The target is a MOSC domain-containing protein from Chloroflexota: MTGVMWCKIKFVIQFWNHGGVNMADSQAGVIVSLRKNVGSREPMEVVDQMIVIKDEGIEGDRHRKASVNQQYSEVASVSARAKRQILLMDRETLHKFDLADGQIRENVTVEGLKFLGIKQGDRLQLGDDVILEITGLCDPCPRMDEIRDGLRDELEGQRGLLAYSEMGGMVKVGDQIKLI

The starting binder is a 93-residue minibinder: SRRRRRRRLVRRMRRRFEEVMEEIEETLSELMPEAPEEIKRAMLRNVRQPMAEVAQAFAQGEPLTEEQRQDAQAFMNADAEAAALLQGLLALQ

Modelled complex:
């Protein structure tokens, strides 16, 4: 084991003393609002429940069409389109920047689940049946500056999580969402 | 610009951090193949959470708290590329 590897192991050990390993650490929250993206620059459709379709995304959402039909997407790769099926955002970050639920066009608004530290490959369970795989952080786009000058830069790294629909089912406002 | 350079360095820091975490995850799998996956995931999340806060503080141009400074130092001690990136970010503060 090289000296570089020993440094990395010591790195992990140093965080052990920050409060130890916490398996019950706030890994669950609540879905506080839901909405469908029905078209570019169209108002989002606020709903109290929606159907997630395995491998495809949200029924009635334009990103579902993009993931299954290339002609509705600017992204050429089918795999790349699958990575953007569902956008989740924590209400705490929206509040921090004086944004309303849905103002950044997220599908799922969450409260009580800490998003910082959630990474690509992590899985979220929404309600009883829906499982999403996180595909990455959503990059803020120039349209964020249309909401408020400078917002694009402010949201860097905090513009929400993109996800792929691993398992489908019904999702409702009030459902639990948890990191599994 | 200073803002653009900061944003570039933060993206590179995040990328390097994930590379380091992947190396550690592979090493833990080799050294502890029988350890519960939940324990290994919790160990890695225990690092990811505070380091994500450090990265976000840099992205916002905010000074690090003392705890965040210690966390940043720990990452710099663990990886030479991380050390160069974080020194650049600290100089922009």
């Amino acid at each position: 084991m090289t000296g570089v590897m020993w440094c990395k192991i010591k790195f992990v050990i140093q965080f052990w003393n920050h409060g130890g390993v916490n398996m019950a650490d706030s890994q669950a929250g609540v879905i506080v609002s839901l909405r469908k993206n029905v078209g570019s620059r169209e108002p989002m459709e606020v709903v109290d429940q929606m159907i997630v379709i395995k491998d495809e995304g949200i029924e009635g959402d334009r990103h579902r069409k993009a993931s299954v039909n290339q002609q509705y997407s600017e992204v050429a790769s089918v795999s790349a389109r699958a990575k953007r099926q569902i956008l989740l955002m924590d209400r705490e970050t929206l509040h921090k920047f004086d944004l309303a639920d849905g103002q950044i066009r997220e599908n799922v608004t969450v409260e009580g689940l800490k998003f910082l530290g959630i990474k690509q490959g992590d899985r979220l369970q929404l309600g009883d049946d829906v499982i999403l795989e996180i595909t990455g952080l959503c990059d803020p786009c120039p349209r964020m500056d249309e909401i408020r000058d400078g917002l694009r830069d402010e949201l860097e790294g905090q513009r929400g999580l993109l996800a792929y629909s691993e398992m489908g089912g019904m999702v409702k406002v009030g459902d639990q969402i948890k990191l599994i | 610009s200073r803002r653009r350079r900061r944003r570039r360095l933060v993206r590179r820091m995040r990328r390097r951090f994930e590379e380091v975490m992947e190396e550690i995850e592979e090493t833990l799998s080799e050294l502890m193949p029988e350890a519960p996956e939940e324990i290994k995931r919790a160990m890695l999340r225990n690092v990811r959470q505070p380091m994500a806060e450090v990265a976000q503080a840099f992205a916002q141009g905010e000074p690090l708290t003392e705890e965040q400074r210690q966390d940043a130092q720990a990452f710099m001690n663990a990886d030479a590329e991380a050390a160069a990136l974080l020194q650049g970010l600290l100089a922009l503060q």

The site has a greasy side, where a target helix displays Phe11, Val12, Phe15 and Trp16 next to Lys8. It continues across a loop bearing Lys114 and Lys119 to a largely acidic stretch around Asp153 and Glu156. The binder covers it with three helices. All structures and binding effects here are model predictions, and experiments might disagree.

The first candidate, M51Q/Q56M, comes out behind the starting binder in the prediction. The binder's Met51 had rested against target Phe11 and Phe15, while its Gln56 hydrogen-bonded to the target backbone at Glu156. No reliable pose emerges, but both swaps look mismatched: a polar amide faces aromatic rings, and a greasy chain replaces a hydrogen-bond donor.

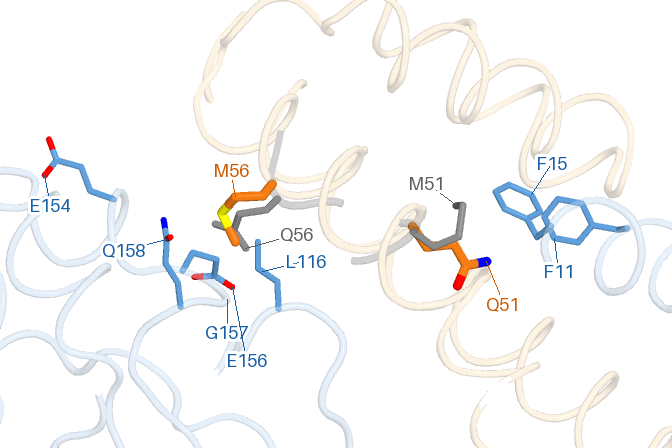
M51Q and Q56M near target Phe11, Phe15 and Glu156, with old side chains gray, new ones orange and target residues blue. In every panel, a dashed line is a polar contact in that particular model; the description keeps to bonds found in a majority of the models.

With V47L/A74V, computed binding goes down sharply. On the binder, Val47 in helix 2 had touched target Phe11, Val12 and Phe15, and Ala74 in helix 3 also met Phe11. Both replacements are bulkier, so crowding is plausible, though the model cannot place this binder with confidence.

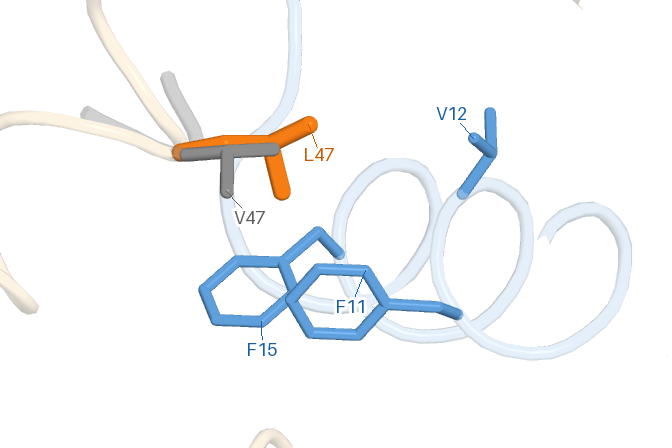
V47L beside target Phe11, Val12 and Phe15.

R41K/R48Y leaves predicted binding about where it was. Binder position 41 has no lasting target contact with either side chain. At 48, tyrosine keeps the contact with target Lys119 and removes a positive charge from beside it. That sounds helpful, but the pair is not kept.

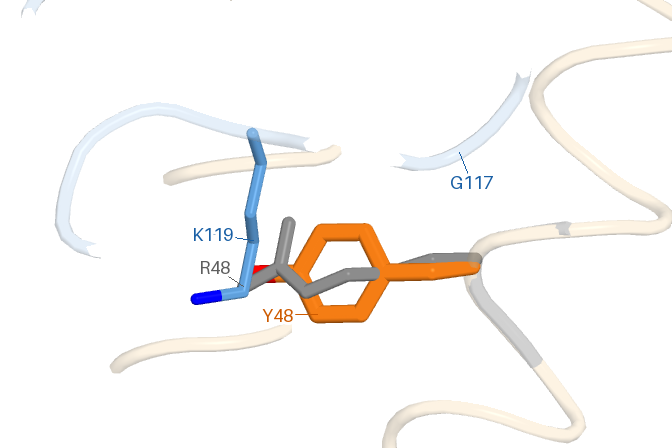
R48Y with target Gly117 and Lys119.

V47A/R48Y is a better predicted binder and becomes the working design. The binder's Ala47 still reaches target Phe11, Val12 and Phe15, and its Tyr48 lies against Gly117 as well as Lys119 in the target loop. Since R48Y changed little in the previous pairing, the smaller residue at 47 may be what lets helix 2 settle, although it is never tried alone.

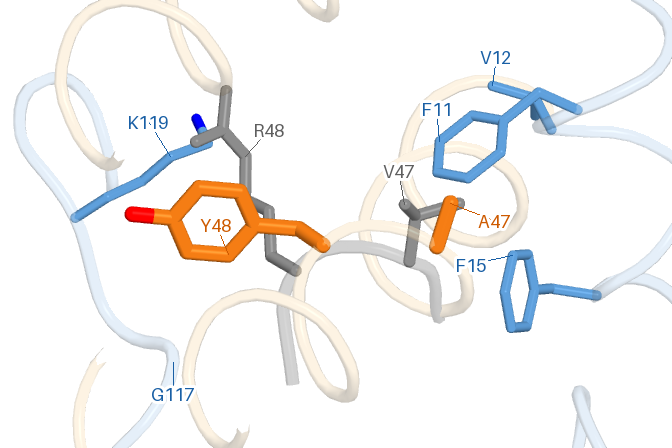
V47A and R48Y among target Phe11, Val12, Phe15, Gly117 and Lys119.

Adding R41K/D71N makes no appreciable computed difference, and the working design stands. The binder's Asn71 leans on target Phe15 just as Asp71 did, so this contact seems to tolerate either a charged or a neutral group.

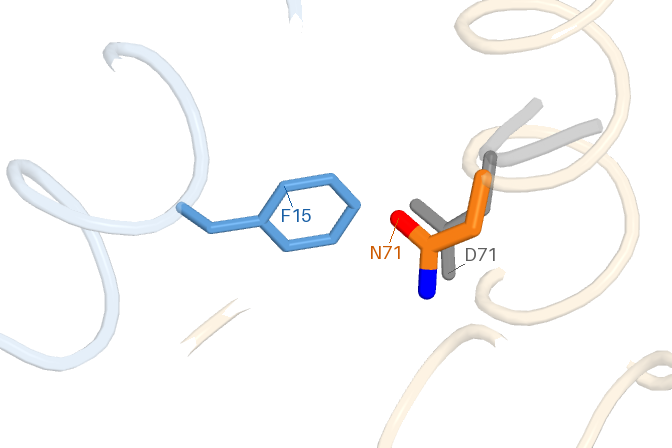
D71N next to target Phe15.

R41K/Q49E also comes out level in the prediction and is set aside. The binder's Gln49 had hydrogen-bonded to the backbone of target Leu116, whereas Glu49 forms a salt bridge with target Lys114. Meanwhile the binder's Glu53 loses its own bridge to that lysine, so one ion pair may simply replace another.

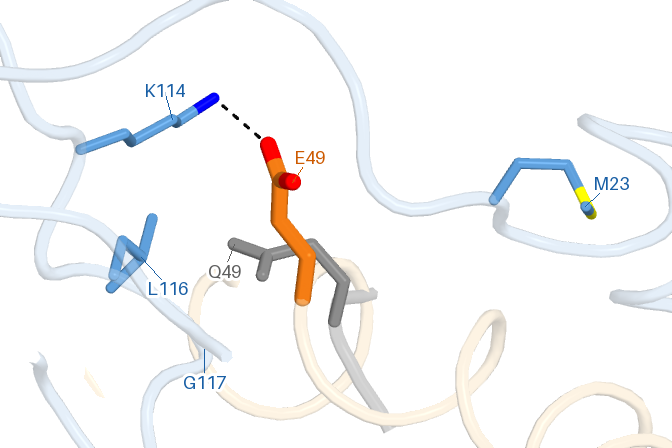
Q49E near target Lys114, Leu116 and Gly117.

The modelled interface deteriorates badly with E18A/L44F/N46L/A47L, and no dependable pose remains. The binder's Glu18 had touched target Lys119, and its Leu44 only grazed target Val12. Its Asn46 had nestled against target Phe15 and Trp16 while hydrogen-bonding to the Gly20 backbone, which a leucine side chain cannot do. Blame cannot be divided, but leucine at 47 again accompanies a large drop, consistent with a cramped spot.

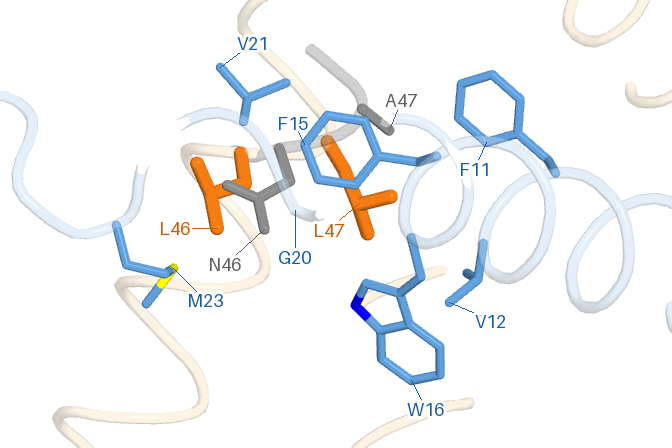
N46L and A47L around target Phe11, Val12, Phe15, Trp16 and Gly20.

R11A/A59S is computed to be unfavorable. The binder's Arg11, in helix 1, had made salt bridges with target Asp139 and Glu156, and alanine holds on to neither. Binder position 59 only brushes target Glu156 before and after, so the missing arginine is the likelier cause.

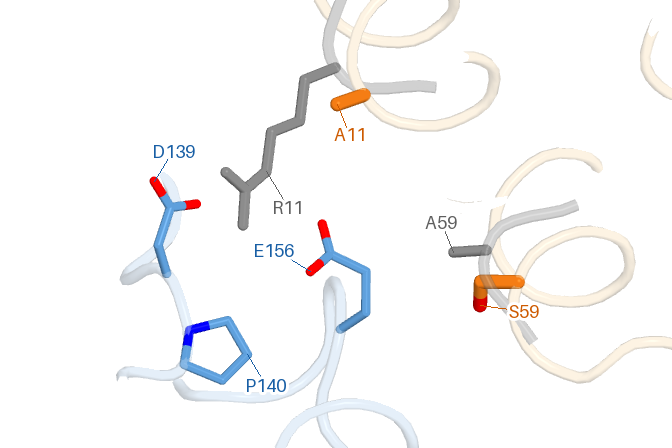
R11A and A59S with target Asp139, Pro140 and Glu156.

R41K/Q49E/Q56N/D71N comes out ahead in the prediction, and all four edits enter the working design. The binder's Glu49 pairs with target Lys114 and touches Leu116, its Asn71 stays on target Phe15, and its Lys41 remains uninvolved. The shorter Asn56 gives up glutamine's hydrogen bond to the target Glu156 backbone and rests on target Gln158. Q56N is the only edit not already seen in a neutral pair, but the gain could equally come from the combination.

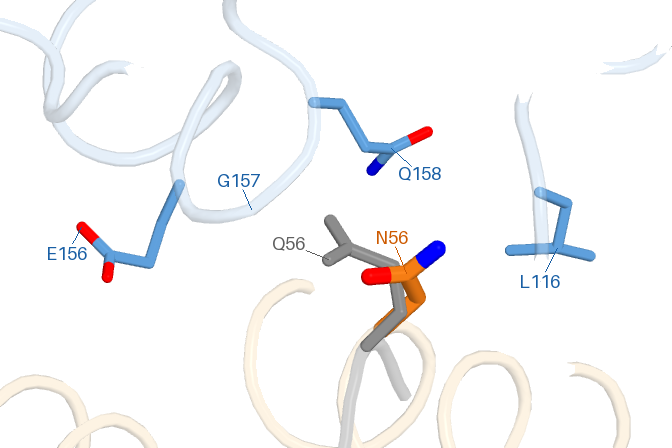
Q56N beside target Leu116, Glu156, Gly157 and Gln158.

R14F/R45H gives a far poorer predicted binder, with no trustworthy pose. The binder's Arg14 had only skimmed target Leu137, Glu156 and Gly157. Its Arg45 was more engaged, with a hydrogen bond to the target Gly117 backbone and a salt bridge to Asp122, despite the like charge of Lys119 nearby. Histidine is shorter and mostly neutral, making it a doubtful substitute, though Phe14 could also contribute.

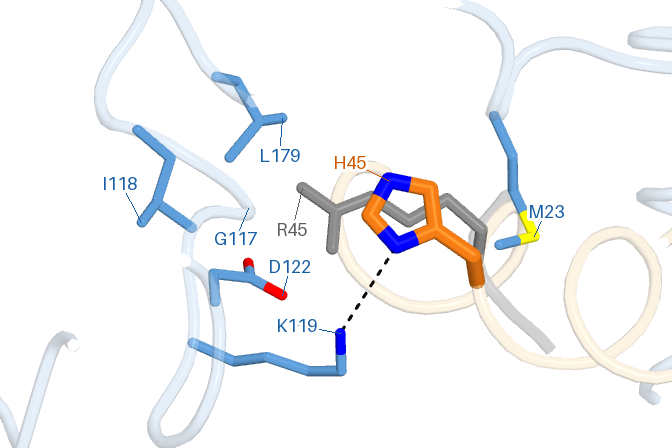
R45H near target Gly117, Lys119 and Asp122.

Computed binding goes up with F17L/E26P, and both edits are carried forward. The local contacts do not explain why: the binder's Leu17 loses the contact that Phe17 made with target Phe11, and position 26 has no steady partner either way. Elsewhere, binder Arg3 gains a salt bridge to target Asp149 and binder Val10 meets target Glu156. Helix 1 may be reseating, since proline tends to bend a helix.

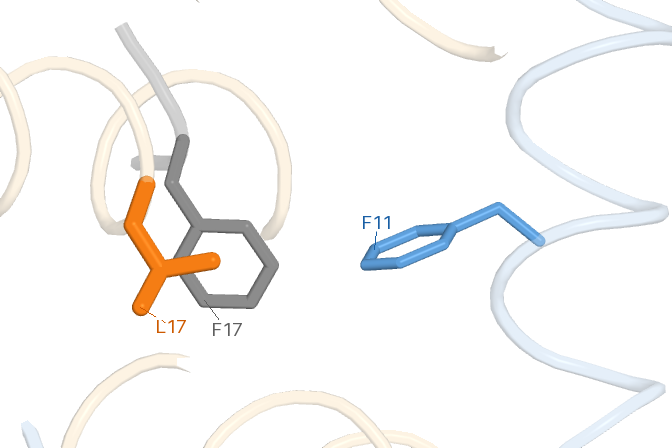
F17L alongside target Phe11.

Y48R/Q60R comes out far behind in the prediction. The binder's restored Arg48 still touches target Gly117 and Lys119, but brings back a positive charge beside that lysine. Its Gln60 had hydrogen-bonded to target Lys96 and lain against Phe97, while Arg60 shifts onto target Glu154 and sets another positive charge near Lys96. Repulsion at both places is a reasonable reading.

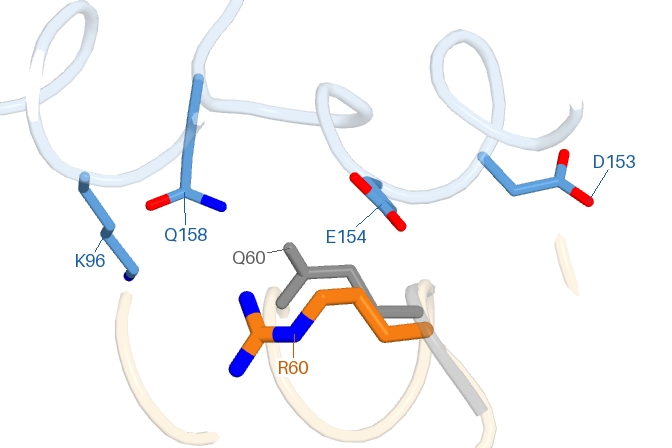
Q60R near target Lys96, Asp153, Glu154 and Gln158, with the old binder superimposed on the new pose.

M43F/Q60Y is a poorer predicted binder. The binder's Phe43 meets target Trp16 as methionine did. Its Tyr60 touches target Phe97 and Glu154 but lacks the hydrogen bond to Lys96. Both replacements for Gln60 lose that bond, which suggests it is useful, although each arrives with another edit.

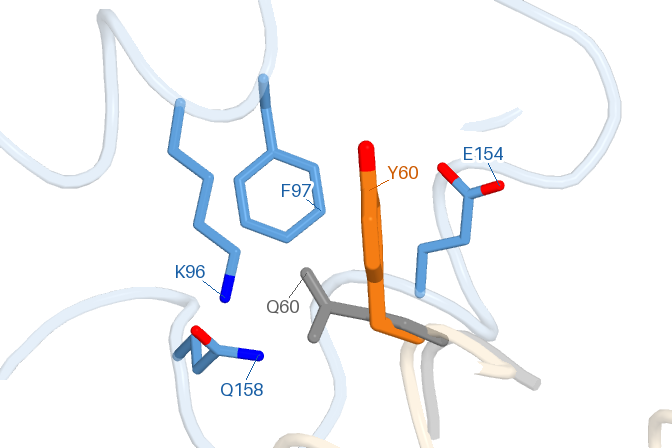
Q60Y with target Lys96, Phe97, Glu154 and Gln158.

With E22N/R45Q, the modelled interface deteriorates. The binder's Glu22 had hydrogen-bonded to target Gln120, and the shorter Asn22 finds no stable partner. Its Gln45 still touches target Gly117, but loses arginine's contact with Leu179 and salt bridge to Asp122. As with histidine, the reach and charge of arginine may be missed.

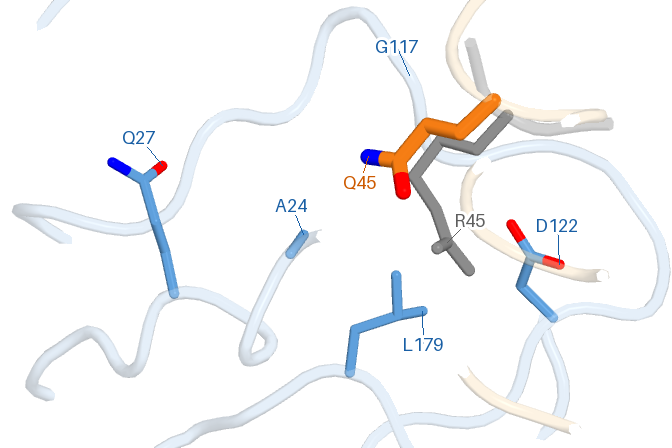
R45Q near target Gly117, Asp122 and Leu179.

R7S/T27A is computed to be favorable and joins the working design. The binder's Arg7 had formed a salt bridge with target Asp153 while sitting close to the like-charged Arg152. Ser7 hydrogen-bonds to the same aspartate without that repulsion, which may help, though binder Arg4 now approaches target Arg152. The binder's Ala27 keeps threonine's contact with target Met5 and drops those with Met1 and Ile9, so its contribution is unclear.

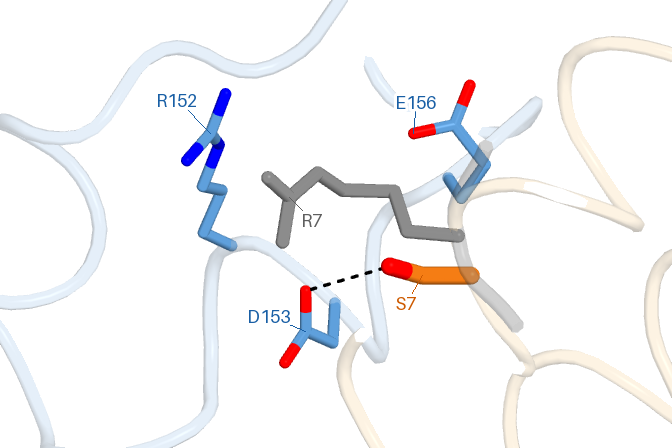
R7S beside target Arg152, Asp153 and Glu156.

That candidate is the best overall, a far better predicted binder than the start, with a confidently modelled interface. It carries R7S/F17L/E26P/T27A/R41K/V47A/R48Y/Q49E/Q56N/D71N.

Its sequence is: SRRRRRSRLVRRMRRRLEEVMEEIEPALSELMPEAPEEIKKAMLRNAYEPMAEVANAFAQGEPLTEEQRQNAQAFMNADAEAAALLQGLLALQ

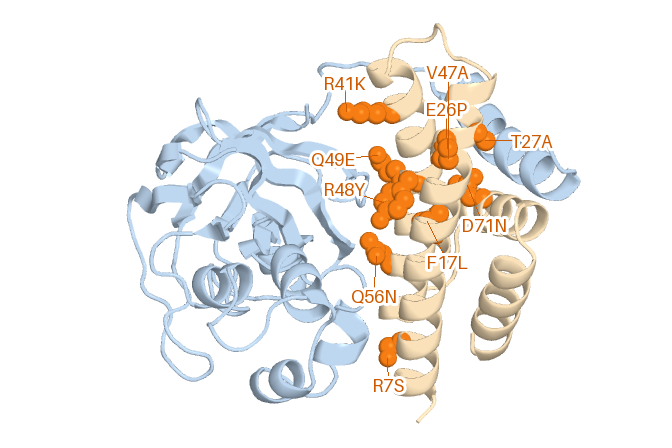
The whole final complex, with the target pale blue, the binder pale orange and side chains that differ from the start shown as orange spheres.

What does this target want? Every candidate changes several positions, so these lessons are inferences. Against the target's Phe11, Val12, Phe15 and Trp16, the predictions favor a snug, mostly nonpolar binder surface: small alanines at 47 and 74, methionines at 43 and 51, and Pro50 and Phe75, with Asn46 alongside. Along the target's lysine-bearing loop, they favor a neutral aromatic at binder position 48 beside Lys119, and accept glutamate at 49 opposite Lys114.

Around the polar rim, the predictions favor keeping the binder's Arg11 near target Asp139 and Glu156, its Gln60 for target Lys96 and its Glu22 for target Gln120. They also favor arginine at 45, although its bridge to target Asp122 is absent from the final model. Short polar residues suit binder positions 7 and 56, facing target Asp153 and Gln158. The predictions argue against extra bulk at 47, a polar residue at 51, and added positive charge beside the target's Lys96 and Lys119.